Student: The target is a LAGLIDADG homing endonuclease domain-containing protein from Methylophaga.

Target sequence: MLMEYRDIDLAWTAGFIDGEGCLHIMKQKYKLASTGEIKYTHTVRLHIVQNNLEVLEHIRDTLGIHANIHKIKRSIETNRQCYTLNYNSSHAYKAIKLIEPYLVRKRPEARAILDFWKLGKLEMRTGRKPLPTEIWDIREWWYRKLQRMK

Starting minibinder: GEEEREKIRLMLLDVMIALFILFVQYRAAPGATPEEVQEFIDSYDEEGIADYLLANRDQFVRFVELNDVEDELDGVTIDDPEELLDKIVEAVKQ

Structure prediction before any mutation:
Amino acid sequence: MLMEYRDIDLAWTAGFIDGEGCLHIMKQKYKLASTGEIKYTHTVRLHIVQNNLEVLEHIRDTLGIHANIHKIKRSIETNRQCYTLNYNSSHAYKAIKLIEPYLVRKRPEARAILDFWKLGKLEMRTGRKPLPTEIWDIREWWYRKLQRMK
Amino acid sequence: GEEEREKIRLMLLDVMIALFILFVQYRAAPGATPEEVQEFIDSYDEEGIADYLLANRDQFVRFVELNDVEDELDGVTIDDPEELLDKIVEAVKQ
């Protein structure tokens, strides 16, 4: 019974994300101050936009993964205050993993992100150290694949 | 010595930049593309980054406390995000 109610909430959350959510891989670069070398990073992102704050709070409670809910510019079309619930990195991965079994429209993107995380070894702690070329190539391949999926 | 102190300063700047990128990604507008986030990041020099983090001190400290940011910092432990921010500001001023 308790697990059944959680499954219902997760399925509802996934349905909402299918309609209103965005999940993707972010790629950024920066120059190391210590060496002058250019370093690239790949991170997972999940965000949900809604004008109803209580909906976003319910989604966050259902996922059980903390993230702040931010105010964003009013929609020009609706003139309503909008909010966003943003998950990044490991928090985004954990959230996507929870809802992936219940997604329909965005399930291929979610599965690609889960594969990216596992095959790209995103839990590996490399910090400022060079990423092995093979791991970099895998992360870049999945980034480009997801970009083609939109 | 002075060379050792400069190495520590540069490592703090690397930490600052890494945290800035993670924080900006965390706060980015839902429709922001990687290219738009990159343009935002590129518009800041080191002093600007420090000013940005100070201007958003409470939100930055909370972000560091509630996320696994240490995974991106290669053996750097953040016991006190406020103190880290003070050290970063000092490193930028040198």
């Amino acid at each position: 019974m308790l697990m059944e109610y959680r499954d219902i909430d997760l399925a509802w959350t996934a349905g909402f994300i299918d309609g209103e959510g965005c999940l993707h891989i972010m790629k950024q670069k920066y120059k190391l101050a210590s060496t002058g070398e250019i370093k690239y990073t790949h991170t997972v992102r999940l965000h949900i936009v809604q004008n109803n704050l209580e909906v976003l709070e319910h989604i966050r409670d259902t996922l059980g993964i903390h993230a702040n809910i931010h105010k964003i510019k009013r929609s020009i079309e609706t003139n309503r205050q909008c909010y966003t619930l943003n998950y990044n990195s490991s928090h985004a991965y954990k959230a996507i993993k929870l809802i992936e079994p219940y997604l329909v429209r965005k399930r291929p993107e979610a599965r690609a992100i889960l594969d990216f995380w596992k095959l790209g070894k995103l839990e590996m702690r490399t910090g400022r150290k060079p990423l092995p070329t093979e791991i970099w190539d895998i992360r870049e391949w999945w980034y480009r694949k997801l970009q083609r999926m939109k | 010595g002075e060379e050792e102190r400069e190495k520590i300063r540069l490592m703090l700047l690397d930490v600052m930049i890494a945290l800035f990128i993670l924080f900006v990604q965390y706060r980015a507008a839902p429709g922001a593309t990687p290219e738009e986030v990159q343009e935002f990041i590129d518009s800041y020099d080191e002093e600007g980054i420090a000013d940005y983090l100070l201007a958003n001190r409470d939100q930055f400290v909370r972000f560091v406390e509630l996320n696994d940011v240490e995974d991106e910092l290669d053996g750097v432990t953040i016991d006190d995000p406020e103190e880290l921010l003070d050290k970063i500001v000092e490193a930028v001023k040198q």

All structures and outcomes here are computed predictions, untested by experiment.

The first step makes L10V, E72R and L73M. Binder Leu10 rests against target Ala33 and Ser34, Glu72 grazes target Ser89, and Leu73 has no lasting contact. Is the interaction likely to be reinforced?

Tutor: No, likely badly undermined, so the start remains the working design. The variant has no reliable bound position, and the blame cannot be assigned to any one change.

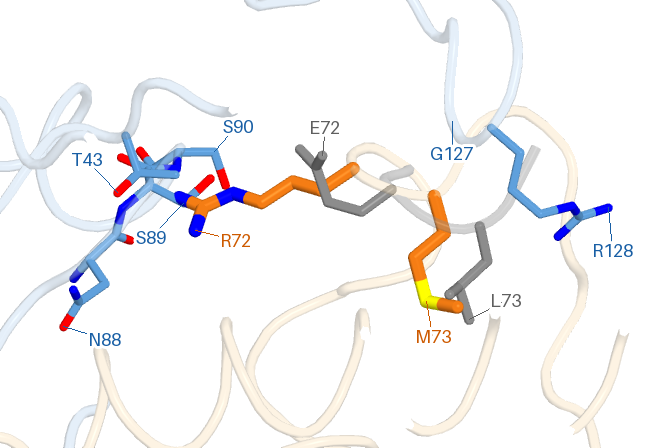
E72R and L73M are overlaid on the starting pose near target Ser89 and Arg128, with old side chains gray, new ones orange and target residues blue. Here and below, any dashes link polar atoms that lie close in one sampled model; a bond that most other predictions lack is treated as absent in the text.

Student: Binder Ile21, in helix 1, lies against target Gln28 and Tyr30, while loop residues Glu72 and Leu73 make little or no contact. Would I21K, E72N and L73F leave binding unaffected?

Tutor: No, predicted binding drops sharply, and the changes are discarded. No convincing complex emerges. Putting a charge in a packed site may be costly, but the loop changes could also be responsible.

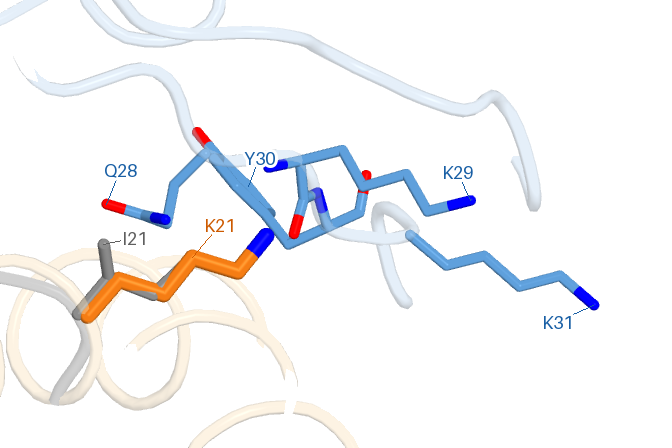
I21K is overlaid on the starting pose beside target Gln28 and Tyr30.

Student: Binder Pro34, in helix 2, touches target Met26, and its backbone hydrogen-bonds to target Gln28. Is the binder worse after P34D?

Tutor: No, it is predicted to bind far better, and P34D enters the working design. Asp34 keeps both contacts and adds hydrogen bonds to the target's Lys27 backbone and Tyr143. Its short carboxylate seems well placed to accept bonds that proline's ring cannot.

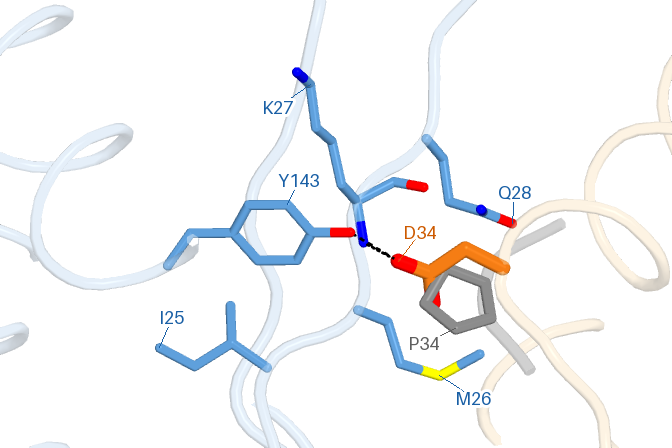
P34D is shown with target Met26, Lys27, Gln28 and Tyr143.

Student: Is D34Y, replacing that hydrogen-bonded aspartate, likely to reinforce the interaction?

Tutor: No, likely to undermine it severely, so Asp34 stays. Tyrosine leans on target Lys27 and Gln28, but the position's hydrogen bonds disappear. Bulk is apparently a poor substitute for polar pairing along this strand.

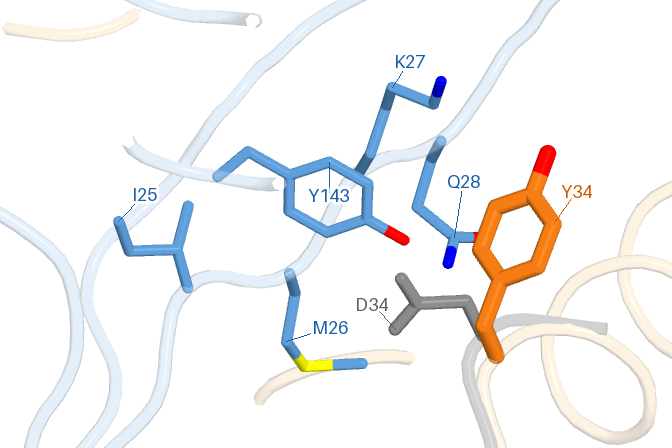
D34Y is shown with target Met26, Lys27, Gln28 and Tyr143.

Student: Binder Asp14, in helix 1, touches target Leu32 and Arg128. It hydrogen-bonds to the target backbone at Ala33 and Ser34, and to that serine's side chain. Would D14E leave binding unaffected?

Tutor: No, modelled binding falls steeply, and Asp14 is kept. The variant cannot be placed with confidence. Since the charge is unchanged, the extra methylene probably pushes the carboxylate out of register with the target loop.

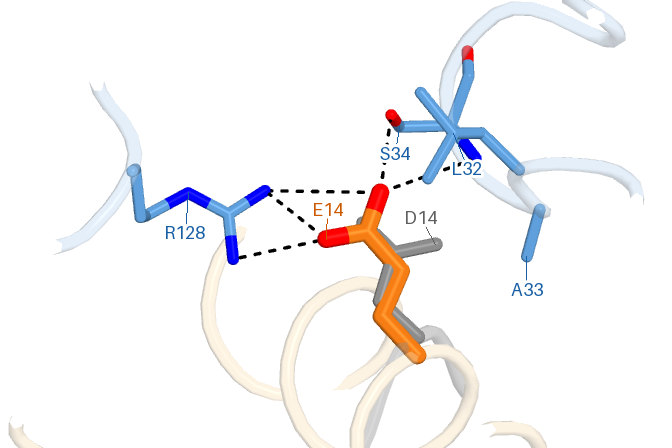
D14E is shown with target Leu32, Ala33, Ser34 and Arg128.

Student: Binder Arg27, in helix 1, has no stable partner, and Leu66, in helix 3, only brushes target His66, Asn68 and His91. Is the binder worse after R27N and L66H?

Tutor: No, it is predicted to bind better, and both are carried forward. Asn27 grazes target His70, while binder His66 packs and hydrogen-bonds with the target's own His66. Either that bond or the removal of arginine could help; this step cannot separate them.

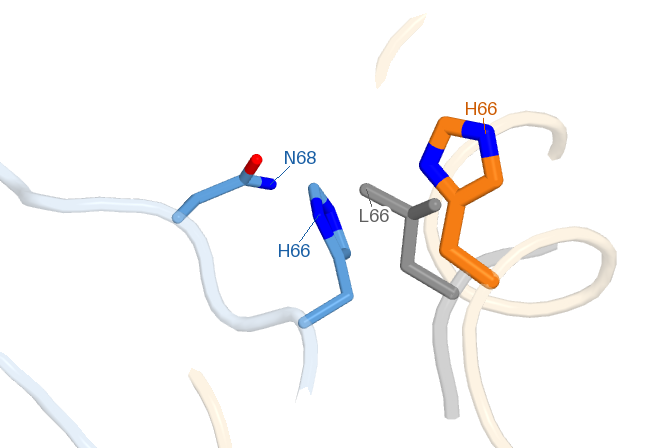
The binder's L66H is shown with target His66 and Asn68.

Student: I21T alters the binder isoleucine lying against target Gln28 and Tyr30. Is the interaction likely to be reinforced?

Tutor: No, likely greatly weakened, so the working design keeps Ile21. No dependable bound arrangement appears. Threonine is smaller and more polar, and in this version of the helix it may cover those residues poorly.

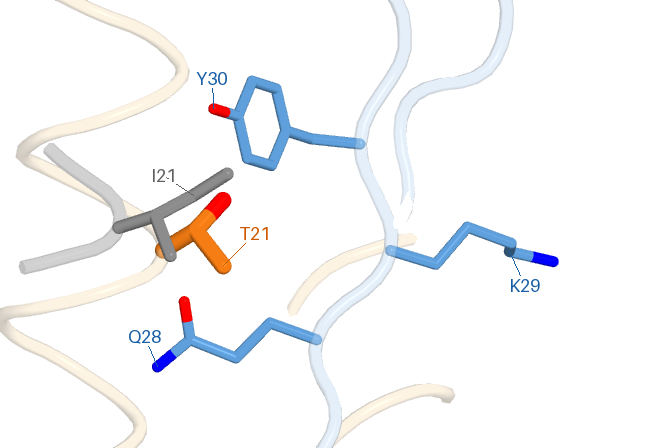
I21T is shown with target Gln28, Lys29 and Tyr30.

Student: H66L removes the binder histidine bonded to target His66. Is it true that binding would be unaffected?

Tutor: Yes, essentially unaffected in the prediction, and the histidine stays. Leucine returns to glancing contacts, while binder Arg62 gains a hydrogen bond to target Asn68. This suggests R27N supplied most of the earlier gain, though its sparse contacts do not explain why.

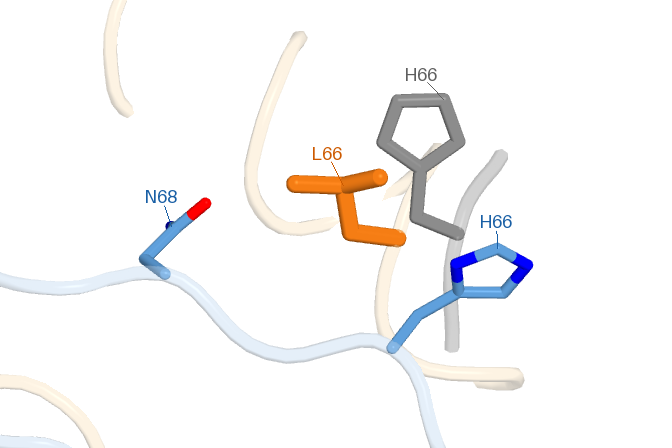
The binder's H66L is shown with target His66 and Asn68.

Student: Binder Tyr26, in helix 1, touches target His70 and Asn88, hydrogen-bonds to the target's Asn68 backbone, and bonds through its own backbone to target Asn86. Is the binder worse after Y26E?

Tutor: No, expected binding is about the same, so Tyr26 remains. Glutamate hydrogen-bonds to target Asn68, His70 and Asn88 and keeps the Asn86 link, but binder Gln25 loses its bond to target Gln28. The gains and losses may cancel, especially as stripping water from a carboxylate is costly.

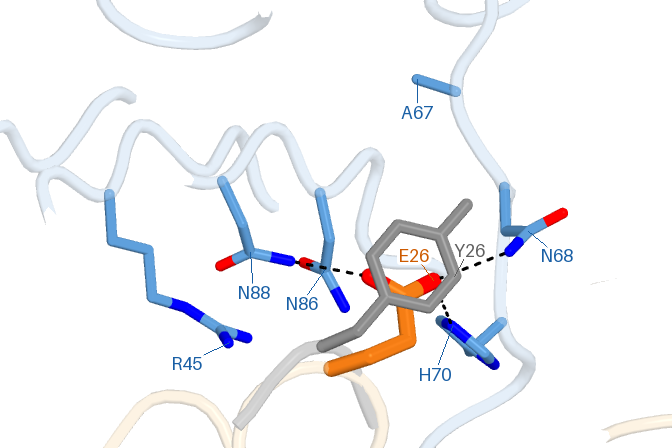
Y26E is shown with target Asn68, His70, Asn86 and Asn88.

Student: Binder Ile17, also in helix 1, sits against target Tyr30. Is I17P together with Y26E likely to reinforce the interaction?

Tutor: No, likely to leave it as is, and the pair is not adopted. Glu26 bonds as before. Pro17 still meets target Tyr30, now joined by binder Ala18, while binder Leu10 leaves target Ala33. Proline may bend the helix and shift how it sits.

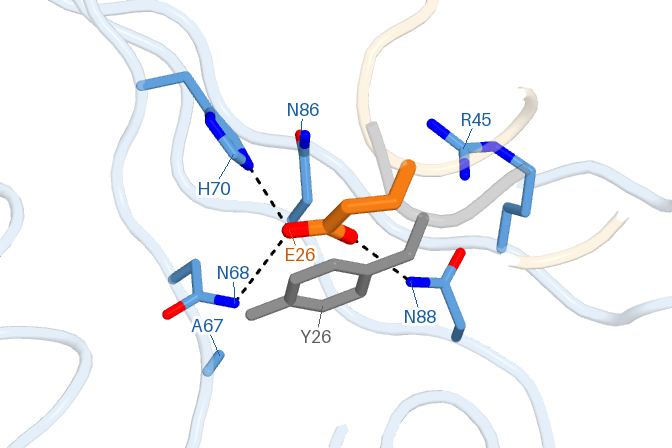
Y26E is shown in this paired variant with target Asn68, His70 and Asn88.

Student: I21V and Y26A trim the binder side chains facing target Gln28 and Tyr30, and His70 and Asn88, respectively. L84E alters a helix 4 leucine with no regular contact. Would the three leave binding unaffected?

Tutor: Yes, computed binding hardly moves, and the working design stands. Val21 keeps both partners, Ala26 retains only the backbone bond to target Asn86, and Glu84 stays unengaged. The tyrosine ring therefore looks dispensable, unless the other changes compensate.

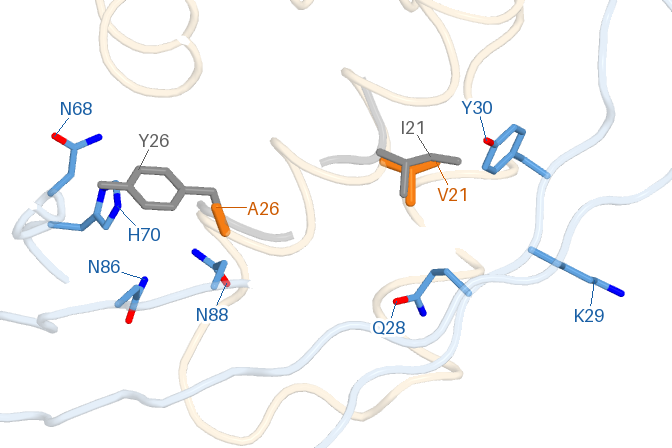
Y26A and I21V are shown with target Gln28, Tyr30, His70 and Asn86.

Student: Binder Asn27 skims target His70, and Asp74, in a binder loop, contacts target Arg125 and Thr126. Is the binder worse after N27F and D74E?

Tutor: No, it is predicted to bind about equally, so neither is kept. Phe27 settles against target His70, and Glu74 against target Gly127. Both positions seem tolerant, so losing arginine at 27 may matter more than what replaces it.

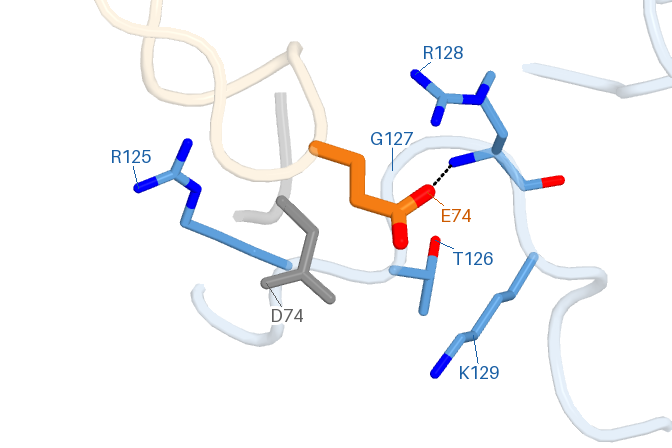
D74E is shown with target Arg125, Thr126, Gly127 and Arg128.

Student: I17P, I21T and Y26E together replace both binder isoleucines on target Tyr30 and the tyrosine beside target His70. Is the interaction likely to be reinforced?

Tutor: Yes, likely reinforced, and all three join the working design. Pro17, Ala18 and Thr21 gather on target Tyr30, Thr21 also meets target Gln28, and Glu26 makes its polar network. Binder Leu10 and Leu13 lose contact with the target's Ala33 loop.

I17P with Y26E is neutral, so I21T appears helpful in their company despite being very harmful alone. Perhaps proline reseats the helix so that a smaller side chain fits at 21, though Glu26 could also contribute.

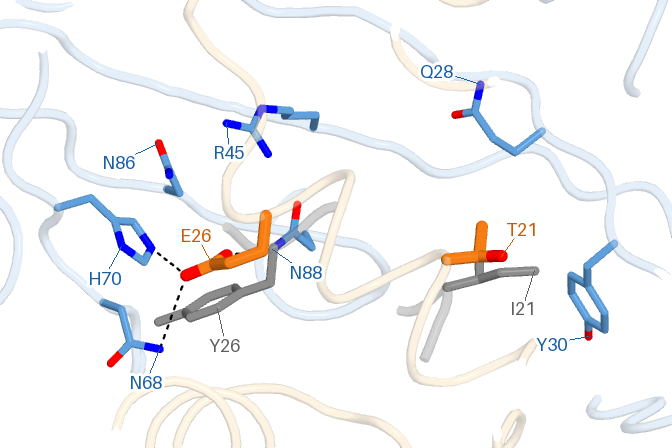
Y26E and I21T are shown with target Gln28, Tyr30, Asn68, His70 and Asn88.

Student: Binder Ala18 now touches target Tyr30. Would A18V leave binding unaffected?

Tutor: No, predicted binding drops heavily, so alanine stays. Valine still reaches Tyr30, but binder Thr21 loses that ring, Gln25 loses its hydrogen bond to target Gln28, and binder Ile41 parts from the same glutamine. The branched side chain probably wedges the surfaces apart.

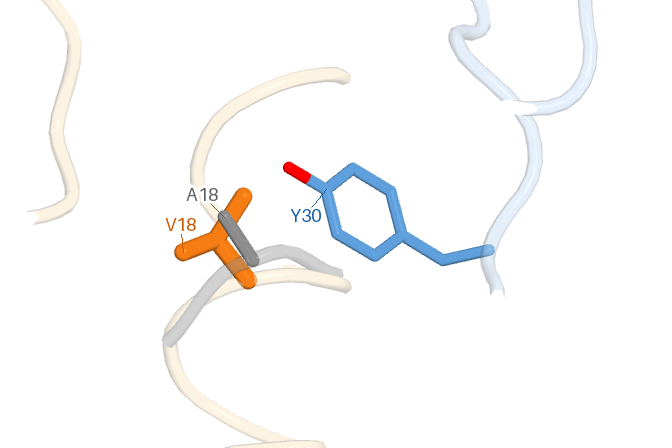
A18V is shown with target Tyr30.

Student: D14E, E26H and D34H replace the binder carboxylates bonded around target Ser34, His70 and Lys27, respectively. Is this binder worse than the working design?

Tutor: Yes, it is expected to bind far worse, and none is kept. There is no trustworthy pose to inspect. D14E alone is very damaging in an earlier design and might suffice here; the histidines' effects cannot be separated.

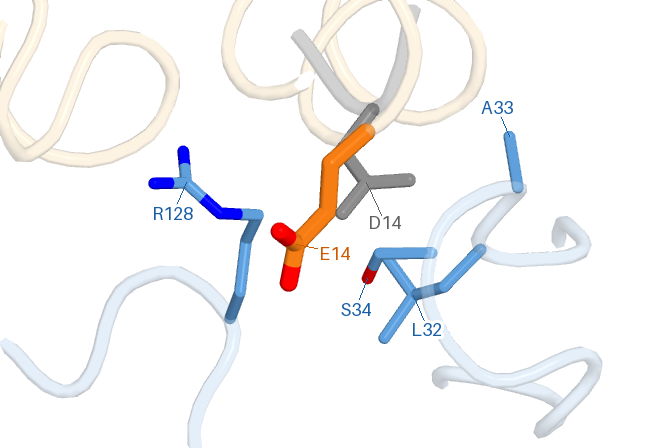
D14E is overlaid on the working design's pose near target Leu32, Ala33, Ser34 and Arg128.

Student: Which design comes out best overall?

Tutor: The one carrying I17P, I21T, Y26E, R27N, P34D and L66H, which is predicted to bind far better than the start, with a confidently modelled interface.

Final sequence: GEEEREKIRLMLLDVMPALFTLFVQENAAPGATDEEVQEFIDSYDEEGIADYLLANRDQFVRFVEHNDVEDELDGVTIDDPEELLDKIVEAVKQ

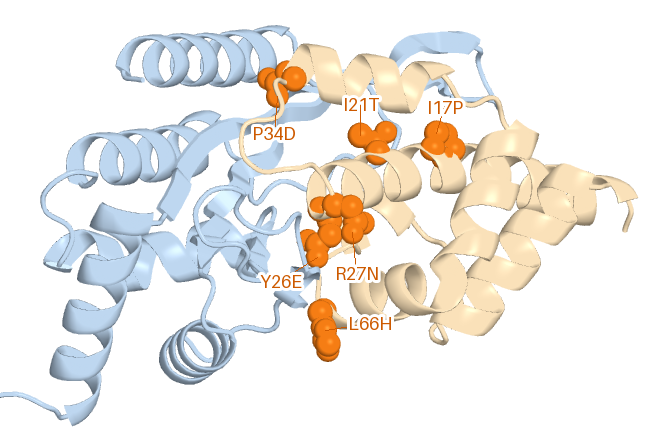
The final complex shows the target in pale blue and the binder in pale orange, with side chains that differ from the start as orange spheres.

Student: What does this target want from a binder?

Tutor: The predictions favor two short carboxylates: binder Asp14 for the target's Ala33 and Ser34 loop, and Asp34 for its Lys27 backbone and Tyr143. They also favor a close fit around target Gln28 and Tyr30, best provided by Pro17, a small Ala18 and Thr21 alongside Glu26, with binder Gln25 and Ile41 also touching Gln28.

Binder positions 26, 27, 66 and 74 look more forgiving, and extra hydrogen bonds there need not improve predicted binding. The predictions argue against lengthening Asp14, a bulky ring at 34, valine at 18, threonine at 21 without its accompanying changes, and probably lysine at 21 or arginine at 27.